Side-chain changes in a nanobody modelled against FliS

The target was the bacterial flagellar secretion chaperone FliS.

Target sequence: MMQKNPGVRDYKSMQILSSKPEKLILLLYDGAIKFIHQGQSSMEREELEEAHNNLIRAQNILAELMGSLNFDKGGEIASNLFRIYEFMHHTLVQANVKKDPVALGRVCEQLKRLRESWFQALKNEESKNVRETENGLELGGGSKKGISLRG

Starting nanobody, numbered sequentially like the target: DVQLVESGGGLVQAGGSLRVSCAASGRTSSLNLMGWFRQAPGKEREFVAAIRRNRGGTYYADSVKGRFTISRDSAKNTVYLQMNSLKPEDTAVYYCAAAGKFLIELADFPEYYDYWGQGTQVTVSS

The predicted pose of the binder on its target:
Amino acid sequence: MMQKNPGVRDYKSMQILSSKPEKLILLLYDGAIKFIHQGQSSMEREELEEAHNNLIRAQNILAELMGSLNFDKGGEIASNLFRIYEFMHHTLVQANVKKDPVALGRVCEQLKRLRESWFQALKNEESKNVRETENGLELGGGSKKGISLRG
Amino acid sequence: DVQLVESGGGLVQAGGSLRVSCAASGRTSSLNLMGWFRQAPGKEREFVAAIRRNRGGTYYADSVKGRFTISRDSAKNTVYLQMNSLKPEDTAVYYCAAAGKFLIELADFPEYYDYWGQGTQVTVSS
């Protein structure tokens, strides 16, 4: 399930979803996407050990994303994101067993969409922090977190 | 508050070996990942190898697997890159990098590293 994101007004939700900075979350997404692509390519070349190794690395990244969620502060949104990551993780396992590169592609596309939401949240948070600083408003640690902008 | 100093670069003939070192100083107790990157003239900086502080995890770029070995001496806060069977395409400035984080799956992303050395030149003649 893809999260709906009402824009800047919900940046507070993104900033409390993870114990990690948004830039590190984006790197985790980029890493997972890279290893899934390498796994796909390895499958197409019938390099099955290489495919397996790459998909295990992608699964490890998904586990890191799942472990970084803040359920106490993120509530239902964190729970929903956990279930999305869990589904992706399961799909990687099944795709590796079945040697199914199409399923890998679908996980990649979902990761790219989620990555874009985190990236937009980071950009909106940076713009809001500049405006709040110019107005003399200080909101402490909350101003560093991104905002999910899924439409 | 962390400094990385590379040494051991130089000129070596193809097929030869060279060992480069990276000494870390300052507040090194929080460094959990150290690695090597390289940059050839006119090319982007590329990952070579990385090692975790604990549990000994290592990761290598495909282009150097089987030829290069990364290792560390925790007593000296020093990381080594033993480079064997060197080729002209290994010619580059070799940079040491370090991060407080220890997720080795991200070790080939330069953005993951918090500290960088100034580099040491390795030149492999044909």
């Amino acid at each position: 399930m893809m999260q709906k994101n009402p824009g800047v007004r919900d940046y507070k939700s993104m900033q409390i979803l993870s114990s990690k900075p948004e830039k590190l979350i984006l790197l985790l997404y980029d890493g997972a996407i890279k290893f899934i692509h390498q796994g796909q390519s390895s499958m197409e070349r019938e390099e099955l050990e290489e495919a397996h190794n790459n998909l295990i690395r992608a699964q490890n990244i998904l586990a890191e994303l799942m472990g970084s969620l803040n359920f106490d502060k993120g509530g239902e949104i964190a729970s929903n994101l956990f279930r999305i990551y869990e589904f992706m993780h399961h799909t990687l396992v099944q795709a590796n067993v079945k040697k199914d590169p199409v399923a890998l592609g679908r996980v990649c596309e979902q990761l790219k969409r989620l990555r874009e939401s985190w990236f937009q949240a980071l950009k909106n948070e940076e713009s809001k922090n500049v405006r709040e600083t110019e107005n003399g408003l200080e909101l402490g640690g909350g101003s560093k977190k991104g905002i999910s902008l899924r439409g | 508050d962390v400094q990385l100093v590379e040494s051991g670069g130089g000129l070596v003939q193809a097929g030869g070996s060279l060992r480069v070192s990276c000494a870390a100083s300052g507040r090194t107790s929080s460094l959990n990942l150290m690695g090597w990157f390289r940059q050839a003239p006119g090319k982007e900086r590329e990952f070579v190898a990385a090692i975790r502080r604990n549990r000994g995890g290592t990761y290598y770029a495909d282009s150097v697997k089987g030829r290069f070995t990364i290792s560390r001496d925790s007593a000296k806060n020093t990381v080594y890159l033993q480079m064997n069977s060197l080729k002209p395409e290994d010619t580059a400035v070799y940079y040491c990098a370090a991060a407080g984080k220890f997720l080795i799956e991200l070790a080939d992303f330069p953005e993951y590293y918090d500290y960088w050395g100034q580099g040491t030149q390795v030149t492999v003649s044909s």

All structures and binding outcomes described here were computed, and none was measured.

1. The first mutant combined K101H and L106S in the binder's CDR3 loop and was predicted to bind far worse. In the parent sequence, K101 had rested against target L24, and L106 against target L27 and L28. The mutant could not be placed reliably on FliS. A small, polar serine would cover two leucines poorly, but the loss could not be assigned to either change alone.

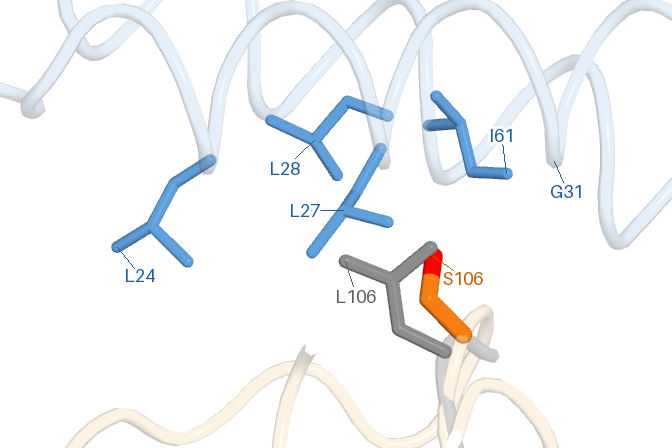
Binder change L106S near target L24, L27, L28, G31 and I61, with the old side chain gray, the new one orange and target residues blue. Only one of the repeated predictions is pictured each time, with dashes for its possible hydrogen bonds; a bond that most other predictions lack is treated as absent in the text.

2. With E105H, the modelled interface deteriorated sharply. Binder E105 had lain against target F35, R57, N60 and I61 and formed a hydrogen bond with N60, whereas the histidine mutant had no dependable pose. A bulkier, mostly neutral ring was probably a poor substitute for a carboxylate beside the positive R57.

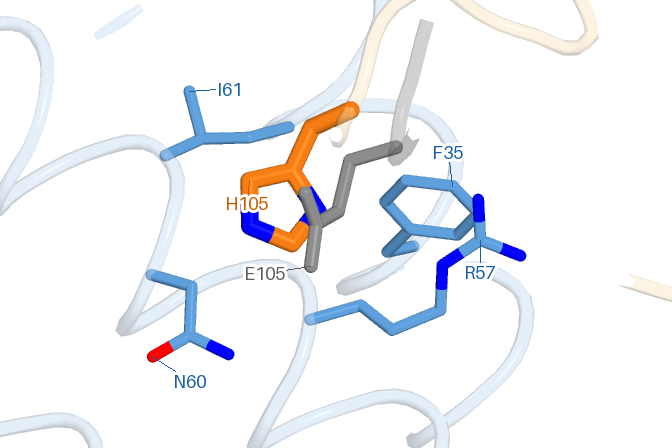
Binder change E105H with target F35, R57, N60 and I61.

3. Together, K101R and L103I were predicted to boost binding, and this mutant became the parent sequence. Binder R101 kept the contact with target L24 but lay near the like-charged target K20. Binder L103 had touched target L28 and E64, while I103 met L24. The pose also shifted: binder D108 gained a salt bridge with target R57, and binder F109 left target D30. The new bridge may have helped, although the two changes could not be credited separately.

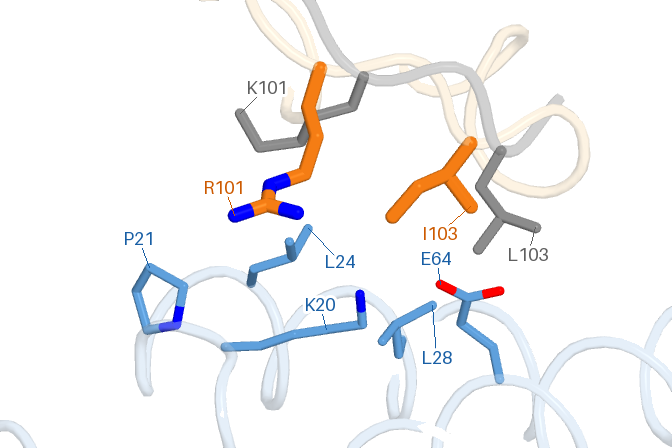
Binder changes L103I and K101R with target K20, P21, L24, L28 and E64.

4. E105D left predicted binding about the same and was not adopted. Binder E105 now made a salt bridge and a backbone hydrogen bond with target R57, hydrogen-bonded to N60, and sat against both residues and I61. Aspartate reproduced all of this, suggesting that the acidic group mattered more than the length of the side chain.

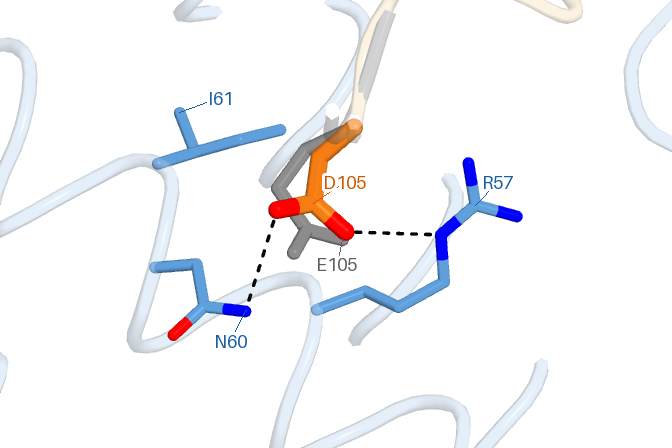
Binder change E105D with target R57, N60 and I61, the old binder superimposed on the new pose.

5. The I104K mutant was expected to be a much stronger binder and replaced the parent sequence. Both isoleucine and lysine only grazed target R57, and the one difference noted elsewhere was that binder R101 lost contact with target L24. The contacts did not explain so large a gain.

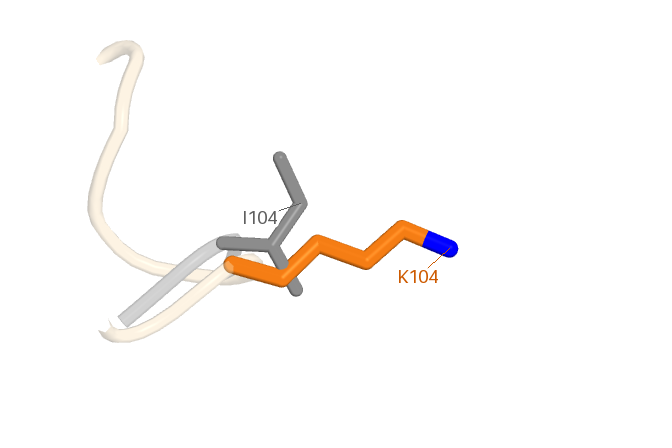
Binder change I104K, with no target residue near enough to be drawn.

6. D108Y was far inferior by the score. Binder D108 had formed a salt bridge with target R57, whereas the neutral tyrosine merely brushed R57 and F35. Binder E105 also lost its salt bridge and backbone hydrogen bond to R57, although binder R101 regained target L24. The two acids appeared to hold the arginine jointly, so that replacing one disturbed the other.

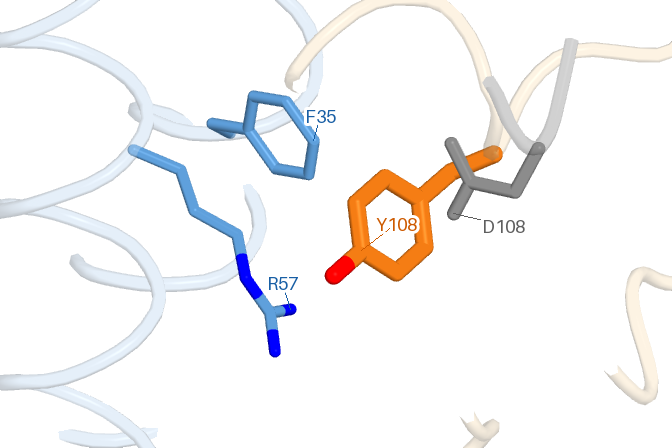
Binder change D108Y with target F35 and R57.

7. E105D was tried again, now alongside K104, and the modelled interface was essentially unchanged. Aspartate once more preserved the bonds to target R57 and N60 and the contact with I61. The parent sequence kept its glutamate.

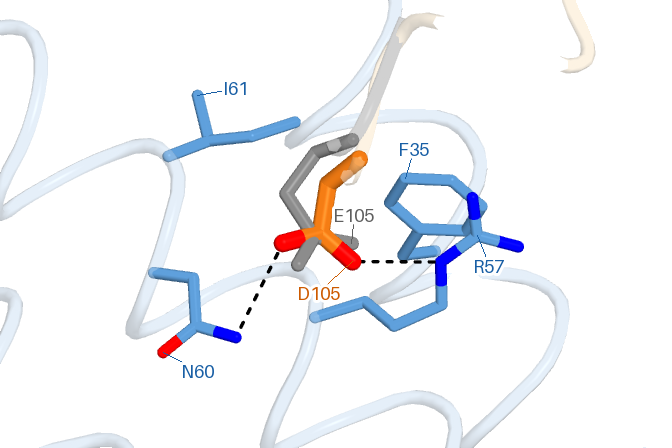
Binder change E105D with target F35, R57, N60 and I61.

8. E111G was predicted to diminish binding. Binder E111 had leaned on target L27, which glycine scarcely reached. The methylene groups of glutamate can cover a nonpolar neighbour, and losing that cover may have been the cost, perhaps together with greater loop flexibility.

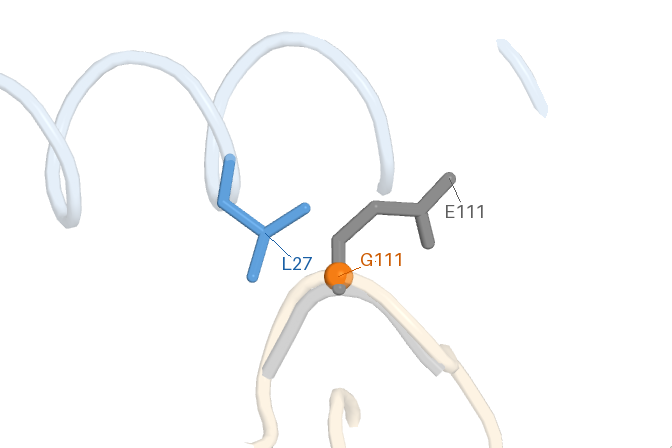
Binder change E111G with target L27.

9. The Y112D mutant was expected to be a weaker binder. The ring of binder Y112 had covered target L24 and L27, but aspartate made only marginal contact with either. Binder R101 returned to L24 without making up the difference. A short, charged side chain was presumably ill suited to this hydrophobic patch.

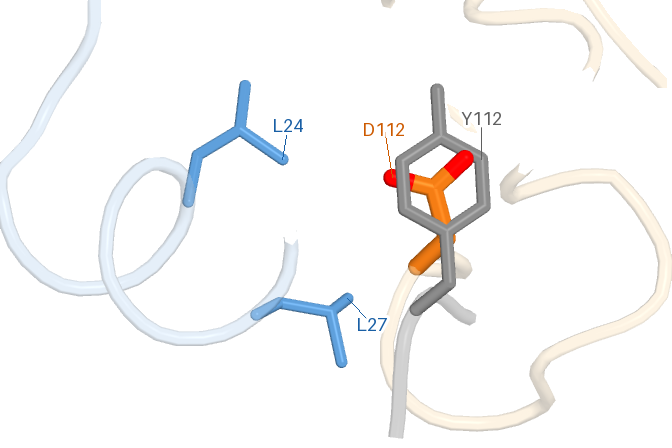
Binder change Y112D with target L24 and L27.

10. When L106A and F109N were combined, the modelled interface deteriorated severely. Binder L106 had contacted target L27 and L28, and binder F109 had lain across target G31, K34 and F35. No reliable pose emerged for the mutant. Both changes removed nonpolar bulk from the same helical face, a likely cause, though their separate shares were unknown.

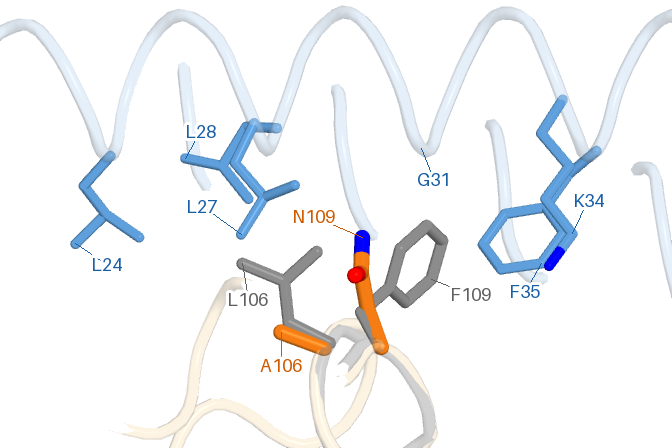
Binder changes F109N and L106A with target L24, L27, L28, G31, K34 and F35, the mutant superimposed on the earlier design's pose.

11. G100E made no appreciable difference to predicted binding and was not retained. Neither glycine nor glutamate at this binder position touched the target consistently, so the added charge apparently found nothing there to attract or repel.

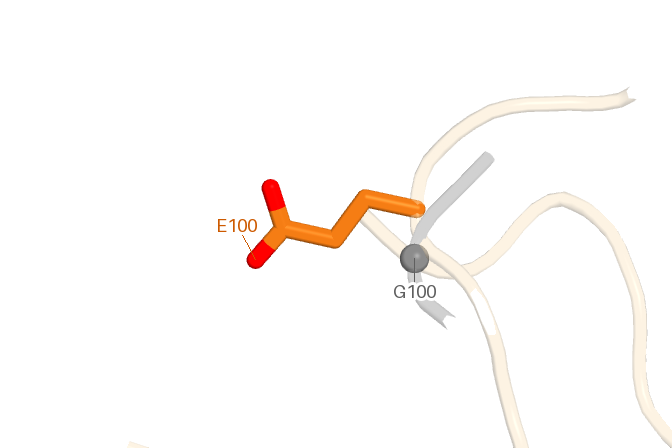
Binder change G100E, with no target residue within drawing distance.

12. The mutant carrying F109M and Y112W was predicted to bind much worse. The parent's F109 had met target G31, K34 and F35, and its Y112 target L24 and L27, but the mutant's position on FliS was uncertain. Both replacements were largely nonpolar, which suggested that shape mattered as well as hydrophobicity. Either the flexible methionine or the larger tryptophan, or both, could have been responsible.

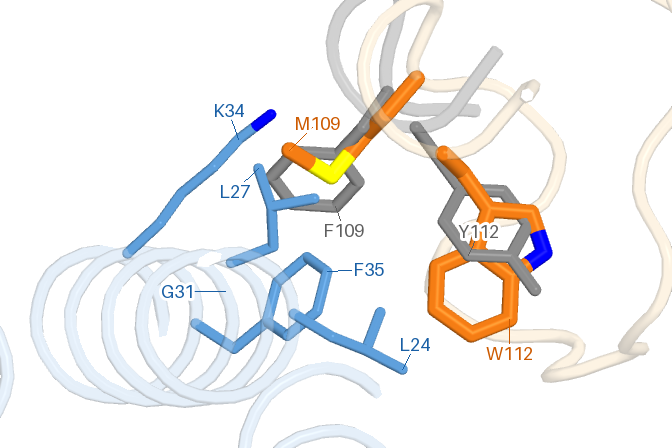
Binder changes F109M and Y112W with target L24, L27, G31, K34 and F35.

13. R101G was superior by the score and was carried forward. Binder R101 had stood close to target K20, one positive charge beside another, while glycine made no persistent contact with the target. The gain plausibly came from relieving that repulsion.

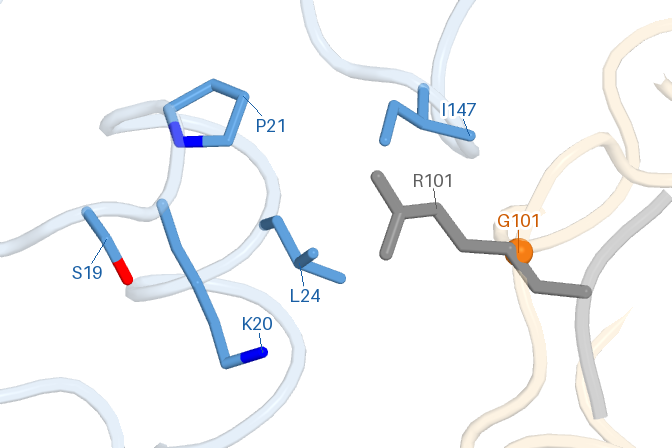
Binder change R101G with target S19, K20, P21, L24 and I147.

14. With F109I, the nanobody was predicted to bind worse. Binder F109 had spanned target L27, G31, K34 and F35, whereas isoleucine retained only a faint contact with K34. The pose moved, and binder Y112 lost target L27. Glycine leaves an open spot on a helix surface, and a flat ring probably filled the space over G31 better than a shorter, branched side chain.

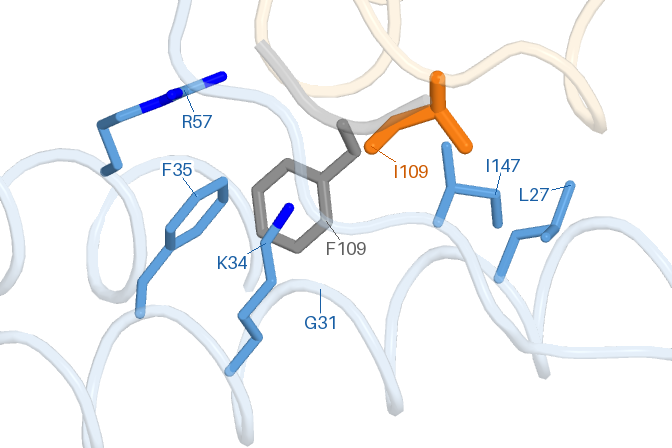
Binder change F109I with target L27, G31, K34, F35, R57 and I147.

15. For G101E, the prediction was diminished binding. Unlike glycine, binder E101 formed a salt bridge with target K20, but it also approached the negative target E64. The pose shifted, and binder I103 lost contact with target L28. These costs seemingly outweighed the bridge. With K20 and E64 both within reach, a charge of either sign at this position risked meeting a like charge.

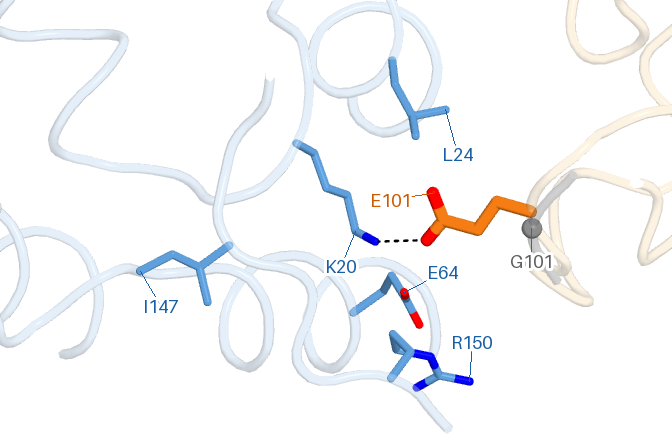
Binder change G101E with target K20, L24, E64, I147 and R150.

The best design overall was the mutant from trial 13, which differed from the starting nanobody by K101G, L103I and I104K. It was predicted to bind far better than the start, and its interface was modelled with confidence.

Final sequence: DVQLVESGGGLVQAGGSLRVSCAASGRTSSLNLMGWFRQAPGKEREFVAAIRRNRGGTYYADSVKGRFTISRDSAKNTVYLQMNSLKPEDTAVYYCAAAGGFIKELADFPEYYDYWGQGTQVTVSS

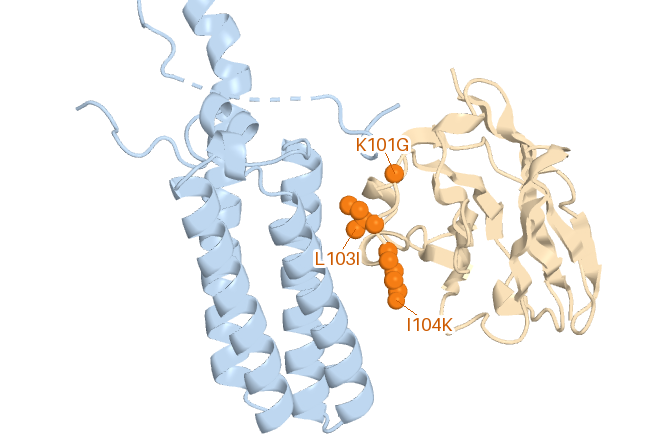
The whole final complex, with the target pale blue, the binder pale orange and the side chains that differ from the start as orange spheres.

The predictions favored a CDR3 loop that covered the target's nonpolar helical surface with well-fitting side chains. Binder I103 contacted target L24, L28 and E64, and binder L106 lay on target L27 and L28, although neither position was changed on its own. Phenylalanine was preferred at binder position 109, over target L27, G31, K34 and F35, and tyrosine at 112, over target L24 and L27. Binder position 111 did better with a side chain long enough to reach target L27.

Beside this surface, the predictions favored two acids directed at target R57: glutamate or aspartate at binder position 105, which also hydrogen-bonded to target N60, and aspartate at 108. Lysine was strongly preferred to isoleucine at binder position 104 for reasons the contacts did not reveal, and position 100 tolerated glutamate. The models argued against replacing either acid with a ring, shrinking or reshaping the residues on the hydrophobic patch, and placing a charge at binder position 101, where glycine fared best.